Engineer: A phenylalanine on the target's first helix sits ringed by binder side chains. The target is an ArsR family transcriptional regulator from Methanosarcina: MKKYIFTAFAVGMMRSNLITILLSSEKRTNLLILLKEKPRTIEEINNELDTNSVAILPQLKKLKENGLVIQEKKIYKLSLLGKIIVRKMDSLVKAFRRLENDCK

The starting design is a three-helix minibinder of 78 residues: TLLELLKALFEAFKKAKGSKSPPKSIIEEMEQVLQKMSDRGINSPEEQMEVIIEAFDVLQKLVKLVRKIRKAEKKKKQ

Analyst: That is target F9, which meets binder helices 2 and 3 within a broad hydrophobic surface. All structures here are computed rather than measured, as is every verdict on whether an edit strengthens, weakens or preserves binding. Edits are always to the binder, and each variant builds on the current lead.

Engineer: Should I prioritize L5→A + M30→Q when choosing which binders to make?

Analyst: No, predicted binding falls sharply, and the starting design stays. L5 on helix 1 covers target F96, while M30 on helix 2 lies against target I5, F6 and F9. The variant has no reliable placement, so lost hydrophobic packing is only an inference.

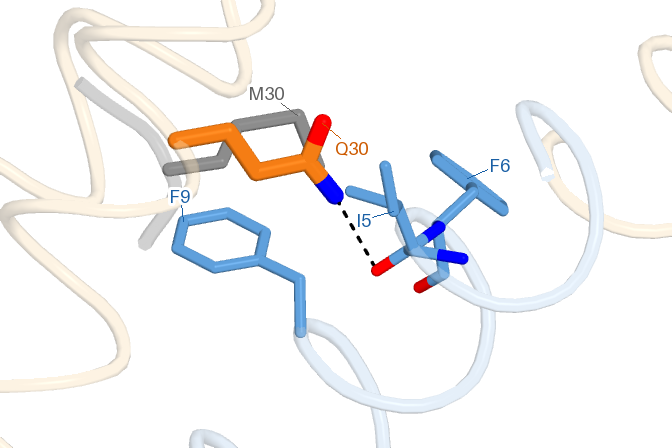
M30→Q beside target I5, F6 and F9, with the old side chain gray, the new one orange and target residues blue. Dashes in these pictures mark polar contacts in a single prediction; the text counts only contacts that most of the models share.

Engineer: How do you rate L5→R?

Analyst: Most likely beneficial to predicted binding, and it becomes the current lead. Arginine keeps leucine's contact with target F96 and adds a salt bridge to target E100. That pairing apparently outweighs the like charge of nearby target R97.

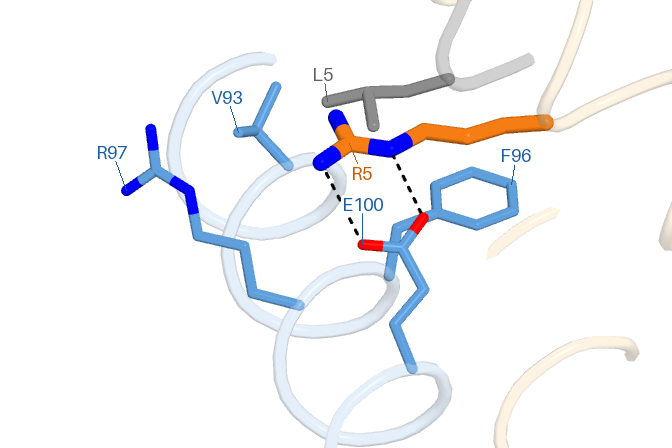
L5→R beside target V93, F96, R97 and E100.

Engineer: Could L2→R + L62→V + V63→P weaken the interaction?

Analyst: Yes, a large loss is predicted. In the current lead, L2 touches target L23, L62 meets target F6, and V63 meets target A95, F96 and L99. No dependable complex emerges for the variant. Proline may disrupt helix 3, though its effect isn't isolated.

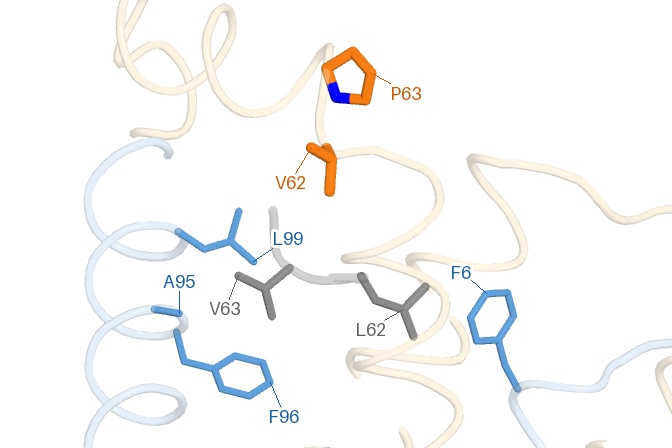
V63→P and L62→V, overlaid on the earlier design's pose, beside target F6, A95, F96 and L99.

Engineer: How should Q60→K + R67→I rank against the current lead?

Analyst: Above it in predicted binding, so both helix 3 edits carry forward. Q60 only grazes the target, whereas K60 hydrogen-bonds to target S91. I67 still contacts target R98 and L99 but gives up a salt bridge to D102. Binder L2 also gains target L92 and V93. Neither edit can take sole credit.

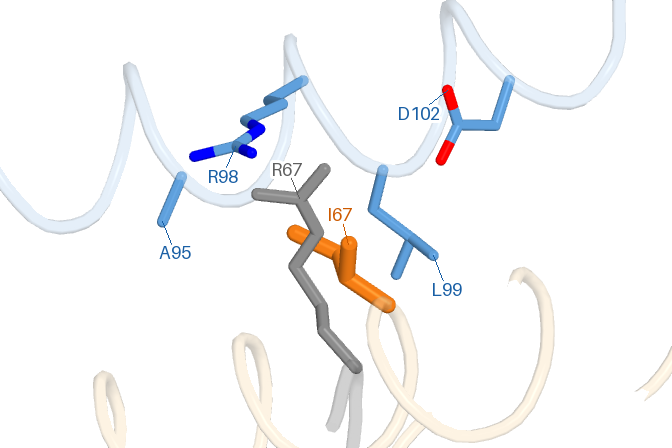
R67→I beside target A95, R98, L99 and D102.

Engineer: Is A12→R + V66→L + I67→R worth prioritizing?

Analyst: Yes, predicted binding rises, making this the current lead. R67 restores the salt bridge to target D102, L66 presents a larger hydrophobic side chain to target L99, and position 12 has no stable contact before or after. The helix 3 edits plausibly help, but their shares are unresolved.

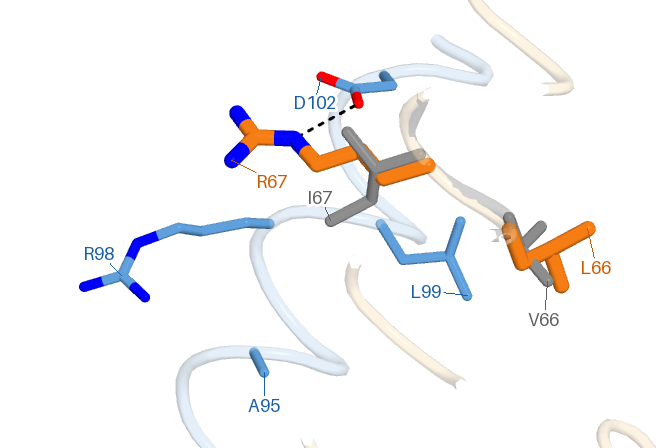
I67→R and V66→L beside target A95, R98, L99 and D102.

Engineer: Rate L3→M + L6→S + R40→P.

Analyst: Most likely neutral for predicted binding, so the current lead stays. M3 retains the backbone hydrogen bond to target L23. Serine loses most of L6's packing against target L23 and F96, and loop position 40 remains outside the interface. A new backbone bond from binder L2 to target L23 may compensate.

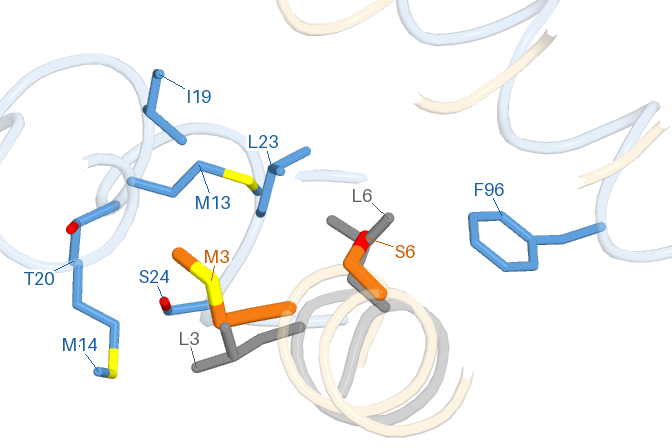
L3→M and L6→S beside target M13, M14, L23 and F96.

Engineer: Could L3→M + F56→L + V63→A weaken binding?

Analyst: Yes, it is expected to weaken greatly. F56, on helix 3, spans target L22, L23, K88, M89 and L92, but leucine reaches only K88. A63 loses target A95 and L99, while M3 keeps leucine's contacts. The two shrunken side chains are the likelier causes.

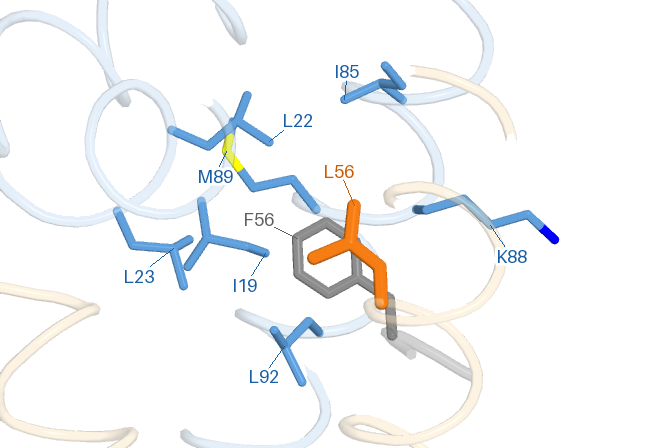
F56→L beside target L22, L23, K88, M89 and L92.

Engineer: Where does V63→A + I69→V rank?

Analyst: Far below the current lead in modelled binding. Alanine again keeps target F96 but loses A95 and L99. Position 69, further along helix 3, makes no stable contact either way, which suggests that valine's bulk at 63 matters.

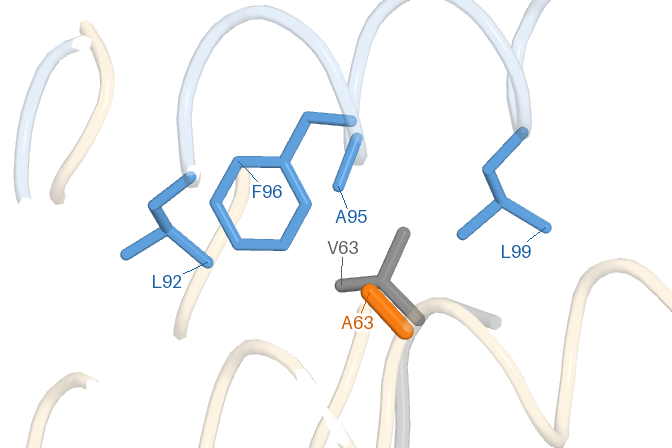
V63→A beside target L92, A95, F96 and L99.

Engineer: Should I prioritize P45→L + F56→L?

Analyst: No, predicted binding falls. L45, early in helix 3, gains contacts with target N66 and G67, but L56 retains only target K88. The added contacts at the edge apparently cannot replace those of the ring.

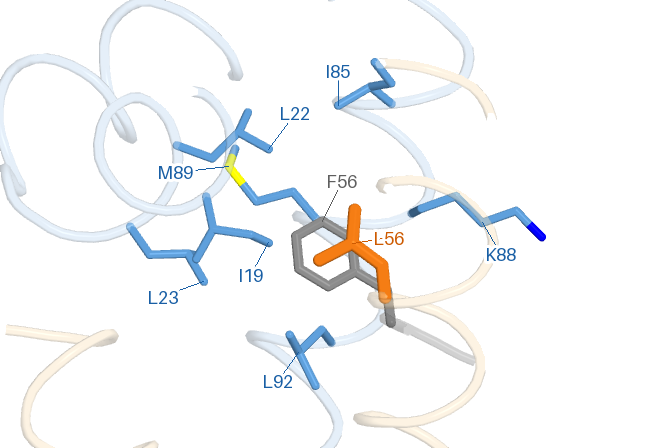
F56→L with target I19, L22, L23, K88 and L92.

Engineer: What is your rating of L3→M + R5→Q + M37→L?

Analyst: Very harmful, by prediction, with no trustworthy bound arrangement to inspect. Glutamine cannot form R5's salt bridge to target E100, and leucine may fit poorly where M37 meets target F9, G12 and M13. L3→M also appears in a neutral variant, making it less suspect.

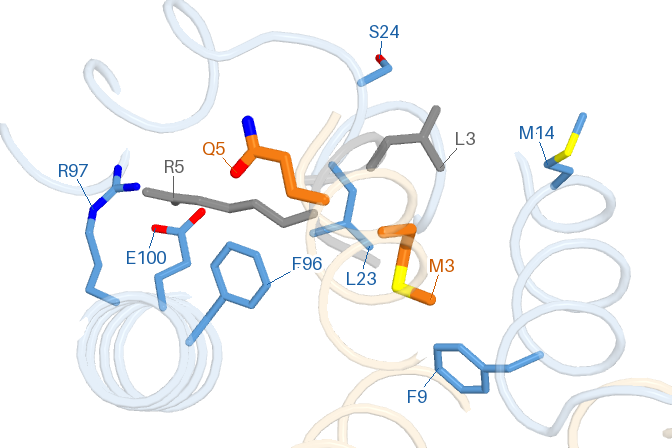
L3→M and R5→Q beside target M14, L23, F96 and E100.

Engineer: Could R5→I weaken the interaction?

Analyst: Yes, the predicted loss is large. Isoleucine rests against target V93 and F96, but the salt bridge to E100 disappears. Since arginine also outperforms leucine here, this position seems to favor a long, positively charged side chain over a purely hydrophobic one.

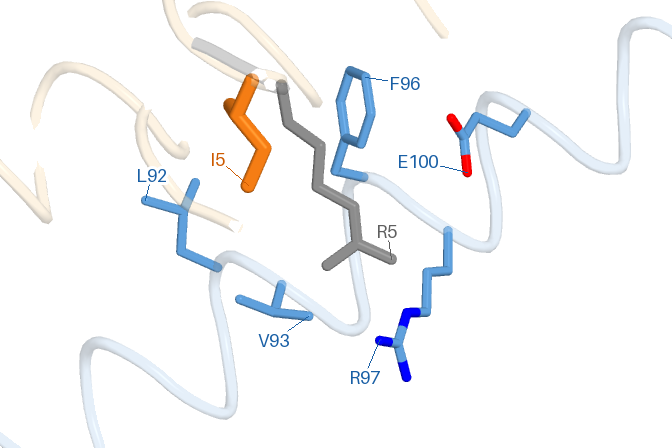
R5→I beside target V93, F96, R97 and E100.

Engineer: How does L6→S + M30→E + F56→L compare with the current lead?

Analyst: Its computed binding ranks far below. S6 merely brushes target F96, and L56 keeps only target K88. E30 still meets target I5, F6 and F9, but placing a charge against those nonpolar residues probably adds a cost.

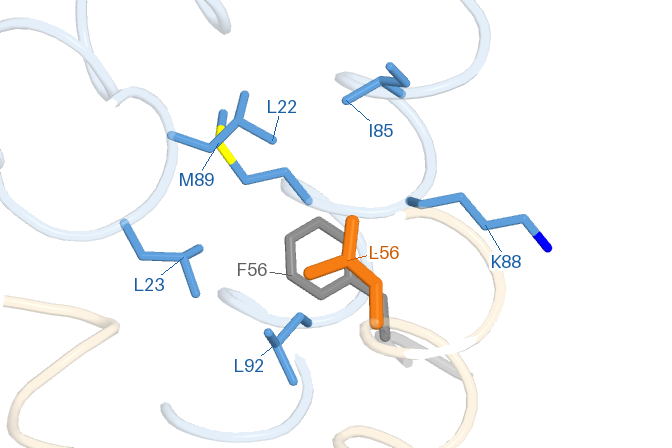
F56→L near target L22, L23, I85, K88 and M89.

Engineer: Does F10→L + F56→L deserve priority?

Analyst: No, binding is expected to fall. On helix 1, L10 keeps target F9 and A10 but loses F6 and M13. L56 touches target I19, K88 and M89, letting go of L22, L23 and L92. Either missing ring could contribute.

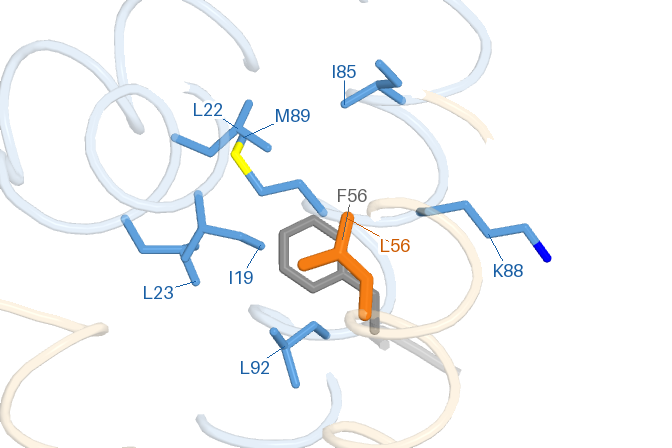
F56→L beside target I19, L22, K88, M89 and L92.

Engineer: Rate M37→L + I52→A + F56→L.

Analyst: Most likely very harmful to predicted binding. L37 loses methionine's hold on target F9, G12 and M13, and L56 loses target L22, L23 and L92, although A52 still touches target L18 and I19. The binder also shifts position, perhaps because several hydrophobic supports change together.

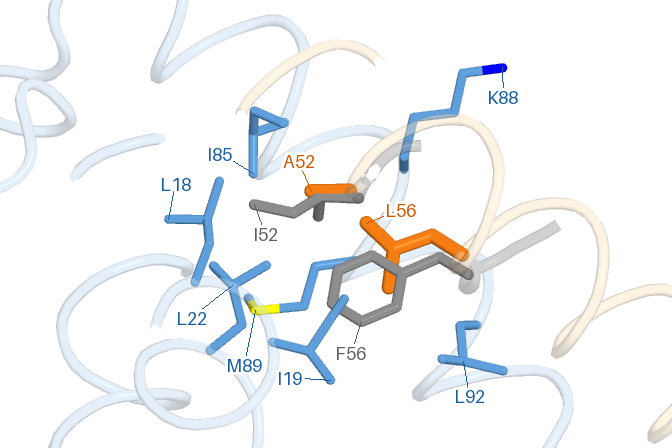
F56→L and I52→A beside target L18, I19, K88 and M89.

Engineer: Could L6→V + L34→K + K60→V weaken binding?

Analyst: Unlikely; it is predicted to stay similar, and the current lead remains. V6 keeps target F96 but loses L23. K34, on helix 2, keeps target A8 and adds F9. V60 trades the hydrogen bond to target S91 for packing against S91 and L92, so that bond seems replaceable.

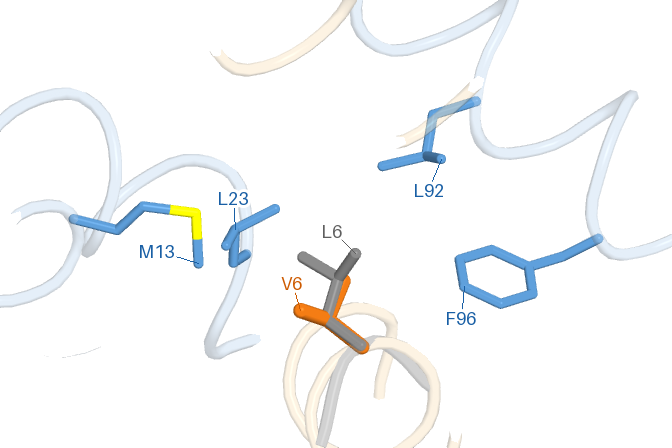
L6→V beside target M13, L23, L92 and F96.

Engineer: Where should I rank I52→A + I53→A?

Analyst: Far below the current lead in predicted binding. These helix 3 neighbors keep target I19 and K88 respectively, but A52 loses target L18 and A53 loses target I84. Alanines are probably too short to fill this hydrophobic stretch.

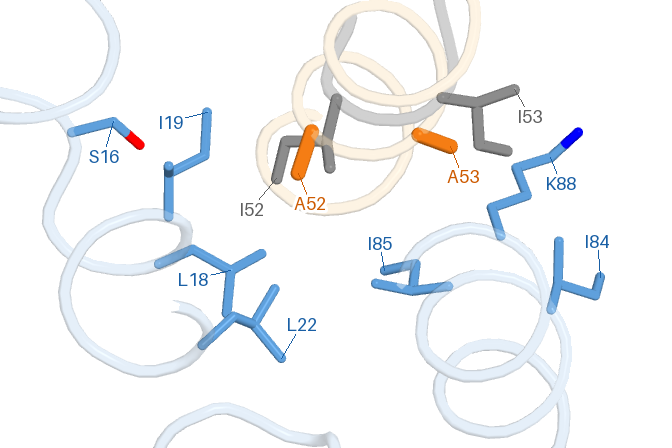
I52→A and I53→A beside target L18, I19, I84 and K88.

Engineer: Should I prioritize F56→Y + R70→K?

Analyst: No, computed binding drops steeply, and the variant cannot be placed with confidence. Tyrosine's hydroxyl may be unwelcome in F56's largely nonpolar surroundings. Lysine could also disturb the contacts that R70, late in helix 3, makes with target L99 and C103.

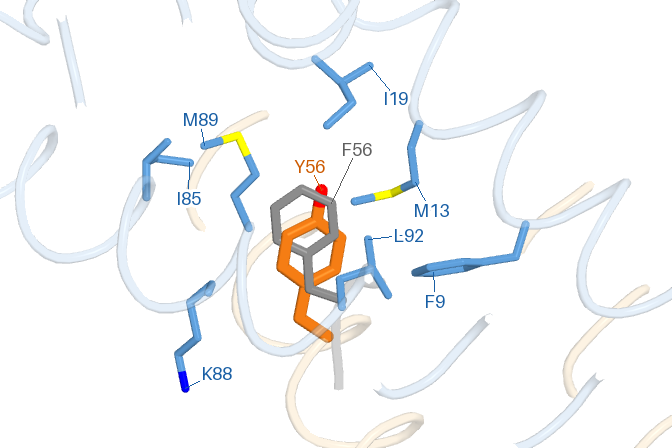
F56→Y beside target M13, I19, K88, M89 and L92.

Engineer: How would you rate Q48→K + F56→L?

Analyst: Most likely harmful to modelled binding. K48 only skims target L18, where glutamine has no stable contact, and L56 again holds only target K88. Every variant carrying F56→L fares worse, which implicates it even though it never appears alone.

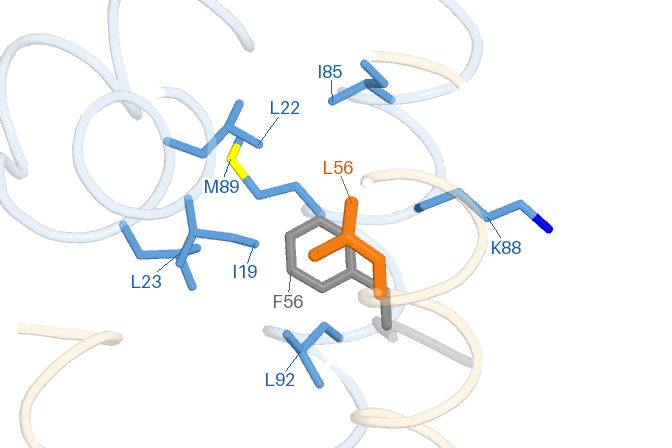
F56→L with target L22, L23, K88, M89 and L92.

Engineer: Could I53→Q + K60→W weaken the interaction?

Analyst: Yes, severely, according to the prediction. Q53 keeps target I84 and K88 and adds I85, while W60 swaps the hydrogen bond to target S91 for packing against S91 and A95. These contacts don't explain the loss, though a polar amide among isoleucines, or tryptophan's bulk, might.

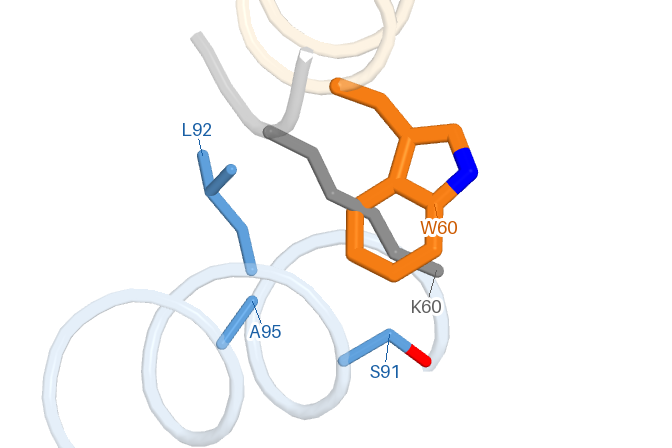
K60→W beside target S91, L92 and A95.

Engineer: Which design is best overall?

Analyst: The one carrying L5→R + A12→R + Q60→K + V66→L, with position 67 back at its original arginine. It is predicted to bind far better than the start, through a confidently modelled interface: TLLERLKALFERFKKAKGSKSPPKSIIEEMEQVLQKMSDRGINSPEEQMEVIIEAFDVLKKLVKLLRKIRKAEKKKKQ

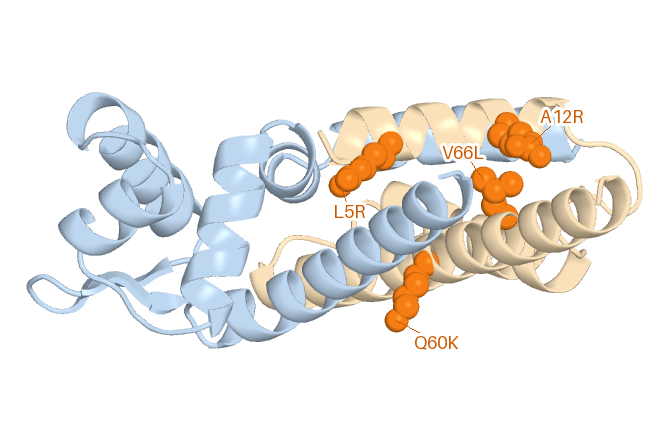
The final complex, with the target pale blue, the binder pale orange and side chains that differ from the start as orange spheres.

Engineer: What does this target want from a binder?

Analyst: The predictions favor a well-filled hydrophobic face. On binder helix 3, that means phenylalanine at 56 to span target L22, L23, K88, M89 and L92, isoleucines at 52 and 53, and valine at 63 against target A95, F96 and L99. Binder F10, M30 and M37 cover the region around target F9. The evidence for all of these comes from combined edits.

They also favor arginines that reach the target's acidic residues. Binder R5, lying along target F96 and pairing with E100, has the clearest support, and binder R67 may help through target D102. Binder positions 3, 6, 34 and 60 appear to tolerate some substitutions. The predictions argue against shrinking the central hydrophobic side chains, making them polar, putting proline in the middle of helix 3, or removing the positive charge at position 5.